Researcher: The target is an AraC family transcriptional regulator from Paenibacillus sp. 32O-W, possibly a single domain of it: MEDITLSKIAEELSIHPVWLSQVFKKETGQTFTDYLTDLRINRAKTLLRETSMKVYEIATAVGYNDLQYFGSLFKKKTGETPKAFRYGK

The starting binder is a nanobody, numbered sequentially along its chain: QVQLQESGGGLVQAGGSLRLSCAASGSFVIFILMGWYRQAPGKQRELVAVILLEVIKYADSVKGRFTISRDNAKNTVYLQMDSLRPEDTAVYYCNALVDGPIATTYWGQGTQVTVSS

Backbone model:
Amino acid sequence: MEDITLSKIAEELSIHPVWLSQVFKKETGQTFTDYLTDLRINRAKTLLRETSMKVYEIATAVGYNDLQYFGSLFKKKTGETPKAFRYGK
Amino acid sequence: QVQLQESGGGLVQAGGSLRLSCAASGSFVIFILMGWYRQAPGKQRELVAVILLEVIKYADSVKGRFTISRDNAKNTVYLQMDSLRPEDTAVYYCNALVDGPIATTYWGQGTQVTVSS
């Protein structure tokens, strides 16, 4: 699945998306997409713990417009659904 | 809404130094990219230096002379410009790409850097 954010950055900087991904992995040990995903999930964890925002609001705030995709990704990365994470401590 | 405020421009003799600052407003914002572009009279705006999350990229013309850095606690990006040359004369613009469902680009108003021979 193509990362719309990566394509937008490549367009803004007039660079190739494949080149951007390769350089980012060389410098950080992760692809750009993986790095950004981890940042978004960690921000979602913070929002789940520190606010009363509804899960769909959190998904939007961290860059996802598909709640089901966000939920699946959150569970894949953390082992828990967003709801379980919020109430499980 | 993110707002960018630049400072640090001015007039300097060739071989001198300047430090630009760009403070960004916003809480709980992921800055995908923060950095600097410049535009000289009659020329296209060009990238100078950017921080893409944690990866730094410089234009070839400034490598070894310019250093970009960021203070995440203050949401501020800096451009240290050393060994300045007359061809570095331009308006320098702070730029940020902020994460969201639709990632959004913000620009500062620009700060003039003039390098006299």

Where does it sit?

Modeller: On a largely helical surface. CDR1 reaches target Leu39, Arg40 and Arg43, CDR2 covers target Phe24, Phe32 and Tyr35, and CDR3 meets target Glu12 and Arg40. All structures are computed, and binding changes come from a prediction model's assessment of each interface, not from measurement. Each round starts from the parent, the best design so far.

Researcher: What does Leu53→Ala do? This CDR2 leucine rests against target Phe24, Phe32 and Tyr35.

Modeller: Predicted binding is improved, and Ala53 joins the parent. It keeps target Phe24 and Tyr35, while binder Leu52 trades target Leu20 for Phe24 and binder Glu54 loses its hydrogen bond to target Tyr35. A smaller side chain may let the loop settle against the aromatic rings.

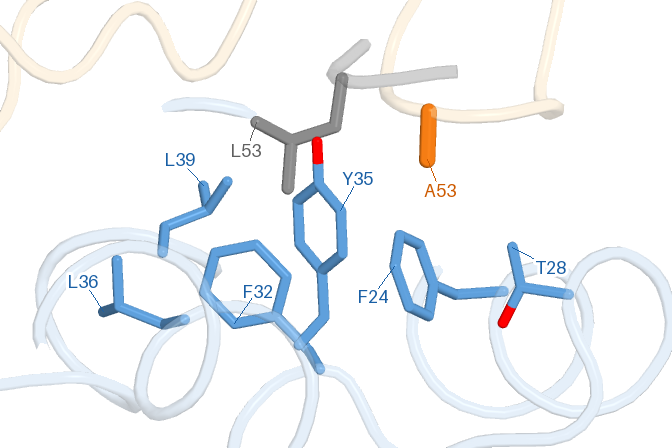
Leu53→Ala near target Phe24, Phe32 and Tyr35, with the old side chain gray, the new orange and target residues blue. Here and below, any dashes link polar atoms that lie close in one sampled model; the text counts only contacts that most of the models share.

Researcher: Next come Phe28→Ile, Leu52→Glu, Gly100→Tyr and Pro101→Tyr together. Binder Phe28 lies along the target from Arg43 to Thr51, Leu52 touches target Ile9 and Phe24, and the two CDR3 residues graze target Met1.

Modeller: The variant scores far below the parent and has no reliable placement. Putting a charge in a hydrophobic patch is one possible cause, but this round cannot separate the replacements.

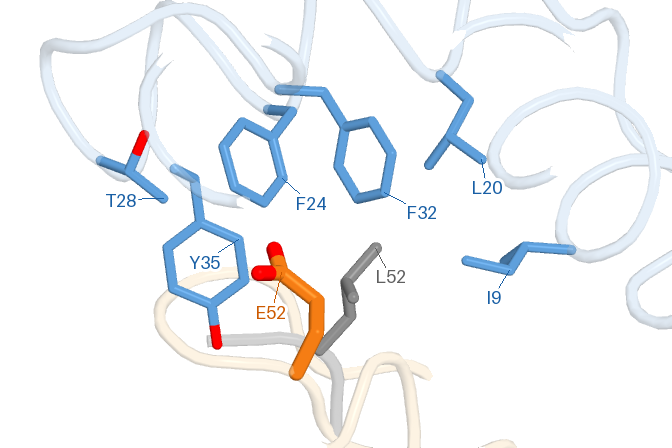
Leu52→Glu, overlaid on the parent's pose, near target Ile9, Phe24 and Phe32.

Researcher: And Gly100→Ser, at the glycine that grazes target Met1?

Modeller: Predicted binding is weaker. Serine gains a hydrogen bond to the backbone of target Ala61, so the contacts don't explain the loss. The loop may need glycine's flexibility.

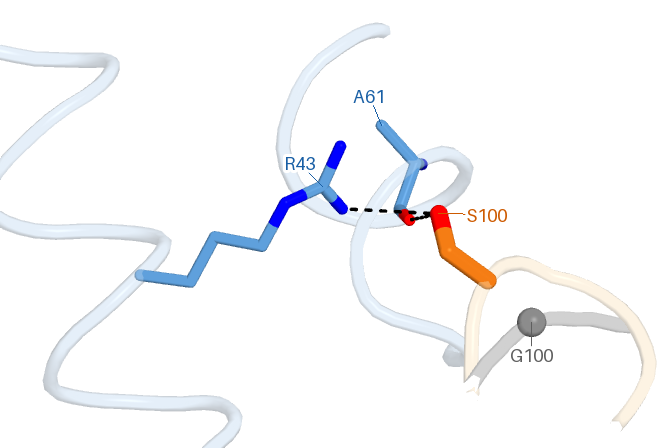
Gly100→Ser with target Arg43 and Ala61.

Researcher: Binder Lys57 in CDR2 only brushes target Leu13. What about Lys57→His?

Modeller: Predicted binding is essentially unchanged, and the parent keeps lysine. Histidine skims target Leu13 and Ile15, so probably neither side chain contributes much here.

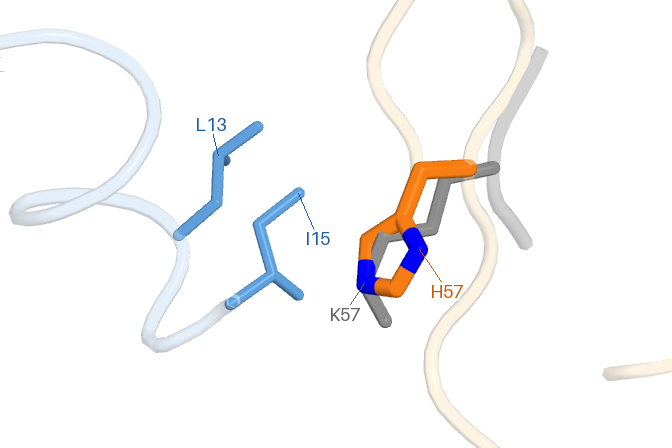
Lys57→His with target Leu13 and Ile15.

Researcher: What happens with Leu52→Glu alone, where leucine meets target Ile9 and Phe24?

Modeller: It is computed to be highly unfavorable, leaving no dependable pose. A carboxylate probably pays heavily for shedding water among nonpolar residues. This replacement could account for the second round's result, though that doesn't clear its companions.

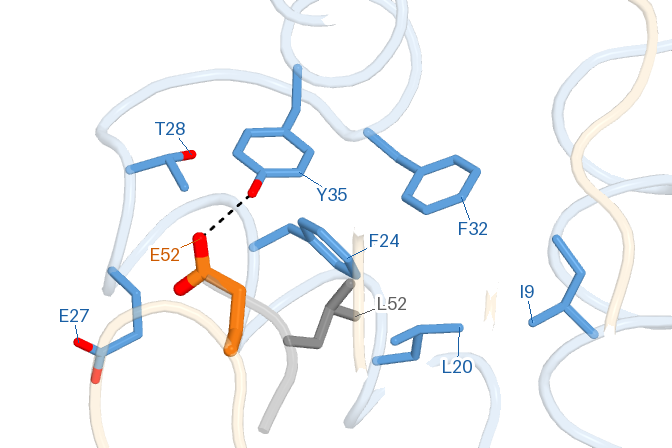
Leu52→Glu among target Ile9, Leu20, Phe24 and Phe32.

Researcher: How does Gly100→Ile fare, given glycine's faint contact with target Met1?

Modeller: It scores far below the parent. Isoleucine hardly reaches target Arg43, and binder Ala103 loses its backbone hydrogen bond to target Lys8. A branched residue may distort CDR3 while adding little packing.

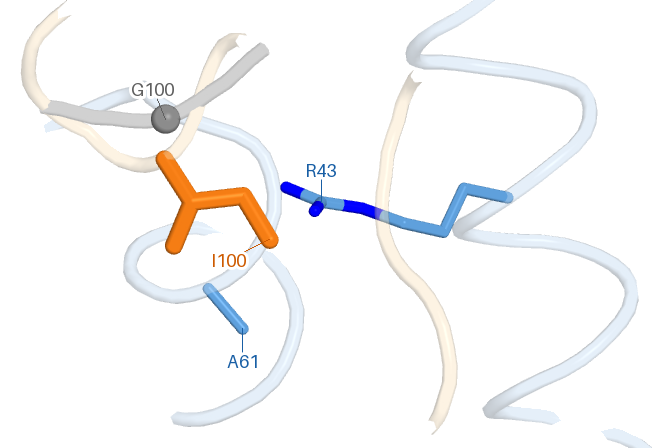
Gly100→Ile with target Arg43 and Ala61.

Researcher: In CDR1, Ile30 nestles against target Leu39, Arg40 and Arg43. What follows from Ile30→Val?

Modeller: Predicted binding is greatly reduced, and the nanobody cannot be placed with confidence. Valine is only one carbon smaller, which suggests that isoleucine closely fills the space between the target's leucine and arginine stems.

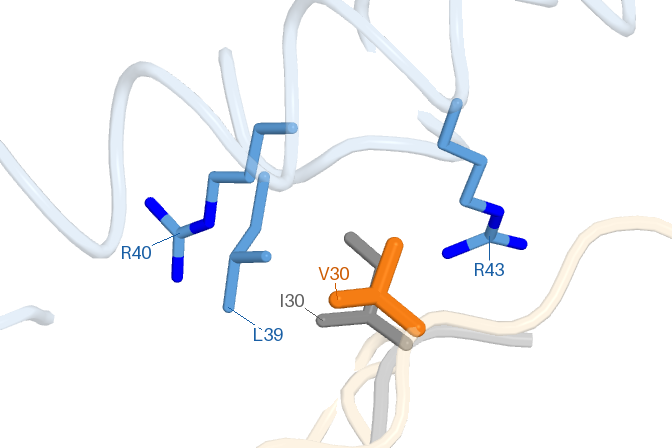
Ile30→Val, overlaid on the parent's pose, with target Leu39, Arg40 and Arg43.

Researcher: Now take Phe28→Gln, Leu33→Gly, Val55→His and Asp99→Leu. Binder Phe28 lines the target's Arg43 helix, Leu33 brushes target Ile9, Val55 contacts target Val23, Phe24 and Glu27, and Asp99 forms a salt bridge with target Arg40.

Modeller: Predicted binding is much weaker, with no trustworthy pose. The set removes a charge pair and several hydrophobic side chains, and the blame cannot be assigned to any one.

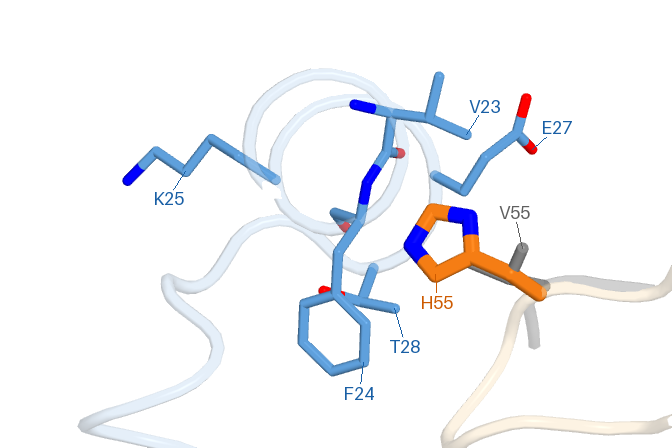
Val55→His, overlaid on the parent's pose, near target Val23, Phe24 and Glu27.

Researcher: What of Lys57→Pro, at the lysine just reaching target Leu13?

Modeller: It is computed to be unfavorable. Proline and the binder's framework Leu47 both settle against target Leu13, but the backbone hydrogen bond from binder Ala103 to target Lys8 goes. Proline's backbone constraint may cost more than the packing returns.

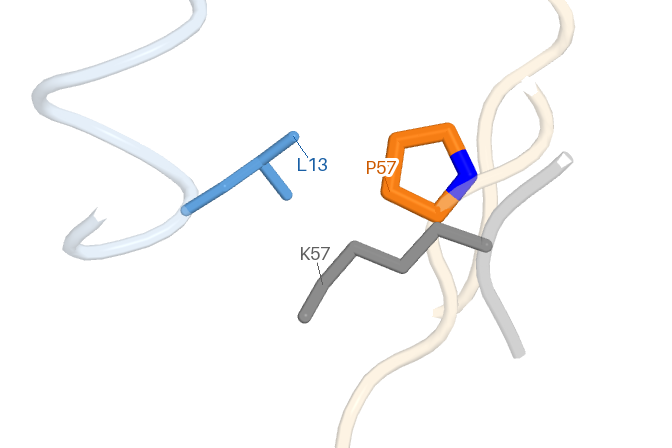
Lys57→Pro beside target Leu13.

Researcher: And Gly100→Met, again at the glycine near target Met1?

Modeller: It scores below the parent. Methionine finds no stable partner, and several contacts elsewhere disappear, including binder Phe28 with target Glu50. Small polar, branched and flexible side chains all lose here, which points to a backbone preference for glycine.

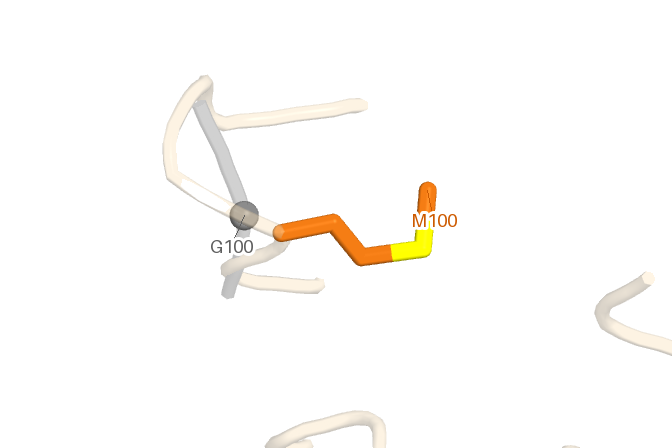
Gly100→Met, with no target residue close enough to draw.

Researcher: Val55→Gly changes the CDR2 residue lying on target Val23, Phe24 and Glu27. What is the result?

Modeller: Predicted binding is sharply reduced, and no convincing pose emerges. Glycine probably both gives up valine's packing and loosens the loop.

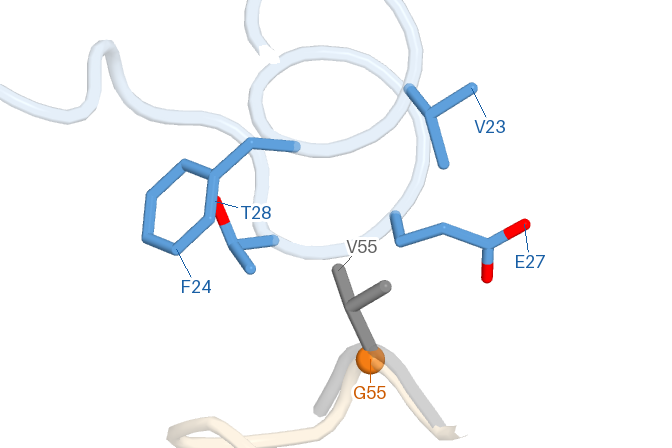
Val55→Gly, overlaid on the parent's pose, with target Val23, Phe24 and Glu27.

Researcher: In CDR3, Thr105 makes glancing contact with target Glu12. How about Thr105→Arg?

Modeller: Predicted binding is stronger, so Arg105 is carried forward with Ala53. It forms a salt bridge with target Glu12, and its reach and positive charge likely explain the gain. Binder Ile32 also gains target Ile4, and binder Lys57 gains target Ile15 and a hydrogen bond to the backbone of target Leu13, although the bond to target Lys8 is lost.

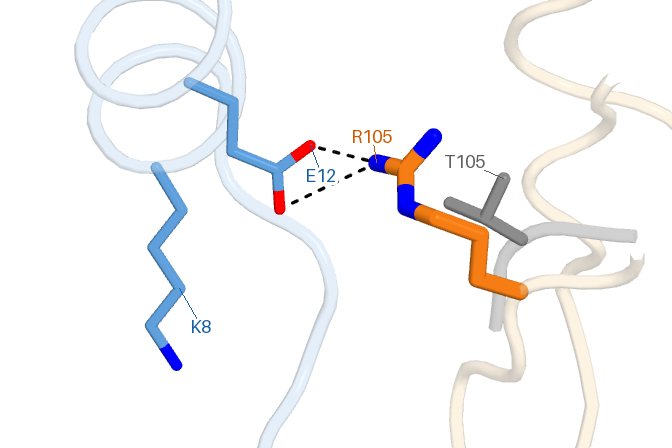
Thr105→Arg with target Lys8 and Glu12.

Researcher: Binder Phe28 now touches target Thr46, Leu47, Glu50 and Thr51, with a backbone hydrogen bond to target Arg43. What does Phe28→Asp do?

Modeller: It scores about level with the parent and is not kept. Aspartate retains only the backbone hydrogen bond, suggesting that the ring's packing is dispensable.

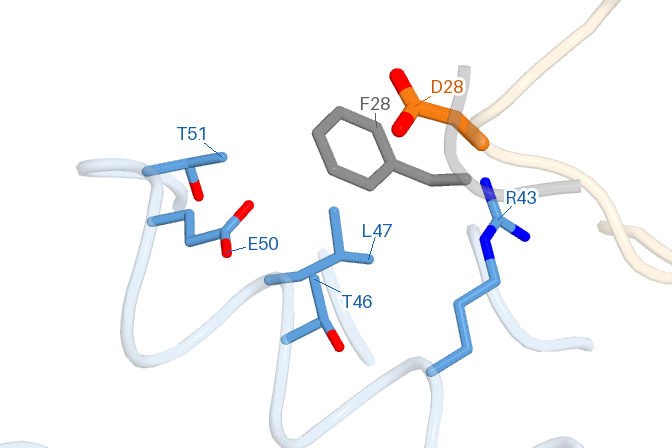
Phe28→Asp near target Arg43, Thr46, Leu47 and Glu50.

Researcher: Consider Phe28→His, Leu52→Ile, Glu54→Gln and Lys57→His. Binder Phe28 has those same contacts, Leu52 meets target Ile9 and Phe24, Glu54 meets target Glu27 and Thr28, and Lys57 meets target Leu13 and Ile15.

Modeller: The combination is computed to be favorable, and all four enter the parent. His28 keeps target Arg43 and Thr46 and hydrogen bonds to target Glu50. Ile52 retains target Phe24, Gln54 only skims its old partners, His57 rests on target Ile15, and binder Leu47 gains target Leu13. The new hydrogen bond may help, as may removing a negative charge beside target Glu27, but neither is isolated.

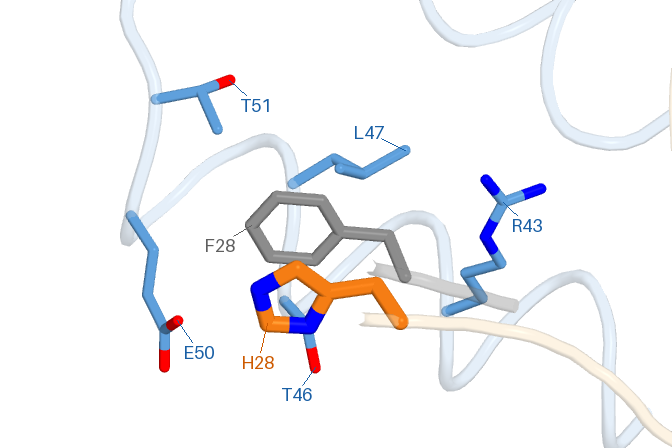
Phe28→His near target Arg43, Thr46 and Glu50.

Researcher: Binder Asp99 leans on target Leu36 and pairs with target Arg40. What about Asp99→Ser?

Modeller: Predicted binding is reduced. Serine hydrogen bonds to target Arg40 and the backbone of target Val62, while binder Ile52 loses target Phe24. Neutral hydrogen bonds apparently don't make up for the salt bridge.

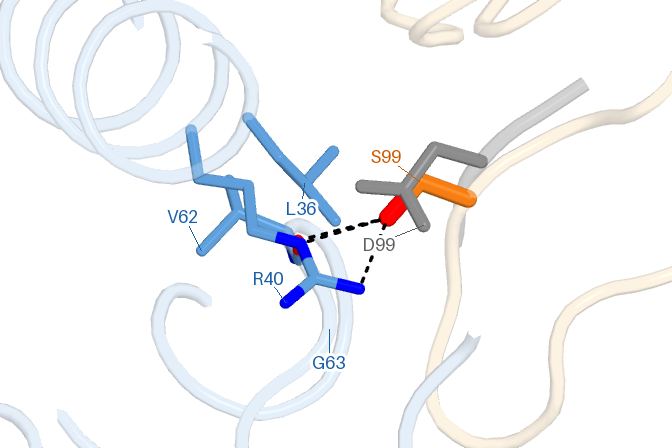
Asp99→Ser with target Leu36, Arg40 and Val62.

Researcher: How do His28→Asp, Ile52→Pro, Pro101→Ala and Arg105→Asn fare together? In that order, the old residues touch the target at Arg43, Thr46 and Glu50; at Phe24; at Thr60 and Ala61; and at Glu12.

Modeller: The variant scores far below the parent, and the pose shifts. Asp28 forms a salt bridge with target Arg43 and Pro52 contacts target Phe24 and Tyr35, but Ala101 has no lasting contact and Asn105 touches target Glu12 without a charge pair. Those losses or a reshaped CDR2 could be responsible.

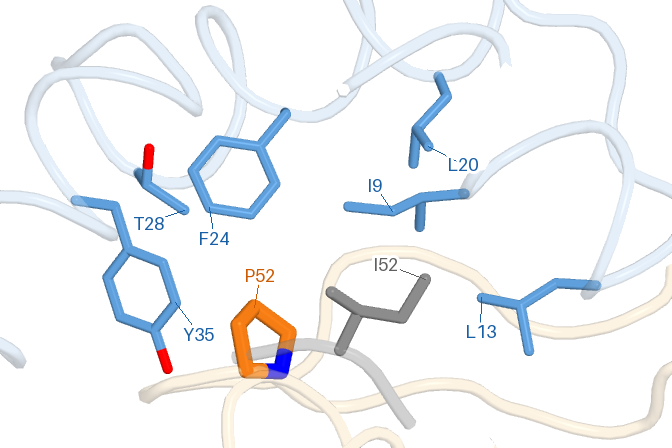
Ile52→Pro near target Ile9, Phe24 and Tyr35.

Researcher: Which design is best overall?

Modeller: The one carrying Phe28→His, Leu52→Ile, Leu53→Ala, Glu54→Gln, Lys57→His and Thr105→Arg. It scores far above the start, with a confidently predicted interface: QVQLQESGGGLVQAGGSLRLSCAASGSHVIFILMGWYRQAPGKQRELVAVIIAQVIHYADSVKGRFTISRDNAKNTVYLQMDSLRPEDTAVYYCNALVDGPIATRYWGQGTQVTVSS

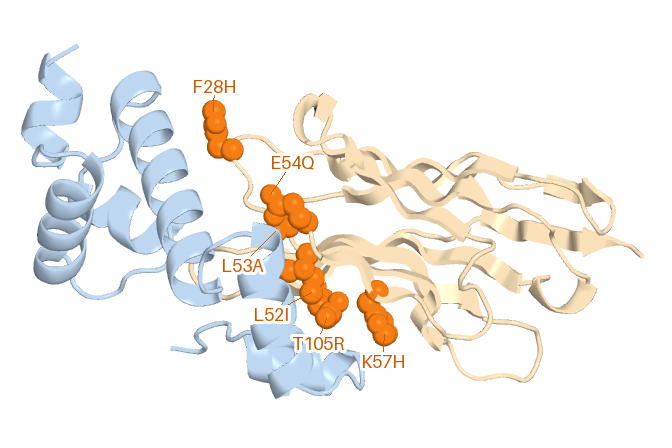
The final complex, with the target pale blue, the binder pale orange and side chains that differ from the start as orange spheres.

Researcher: What does this target want from a binder?

Modeller: The predictions favor closely fitted hydrophobic side chains: isoleucine at binder position 30 against target Leu39, Arg40 and Arg43, and, around target Phe24, leucine or isoleucine at 52, a small alanine at 53 and valine at 55. They also favor complementary charges, with binder Asp99 facing target Arg40 and binder Arg105 facing target Glu12. Position 28 accepts polar residues while keeping its backbone hydrogen bond, and 57 takes lysine or histidine.

They disfavor trimming Ile30 or Val55, a negative charge at 52, proline at 57, neutralizing Asp99 and adding a side chain at Gly100, even when a replacement gains a contact.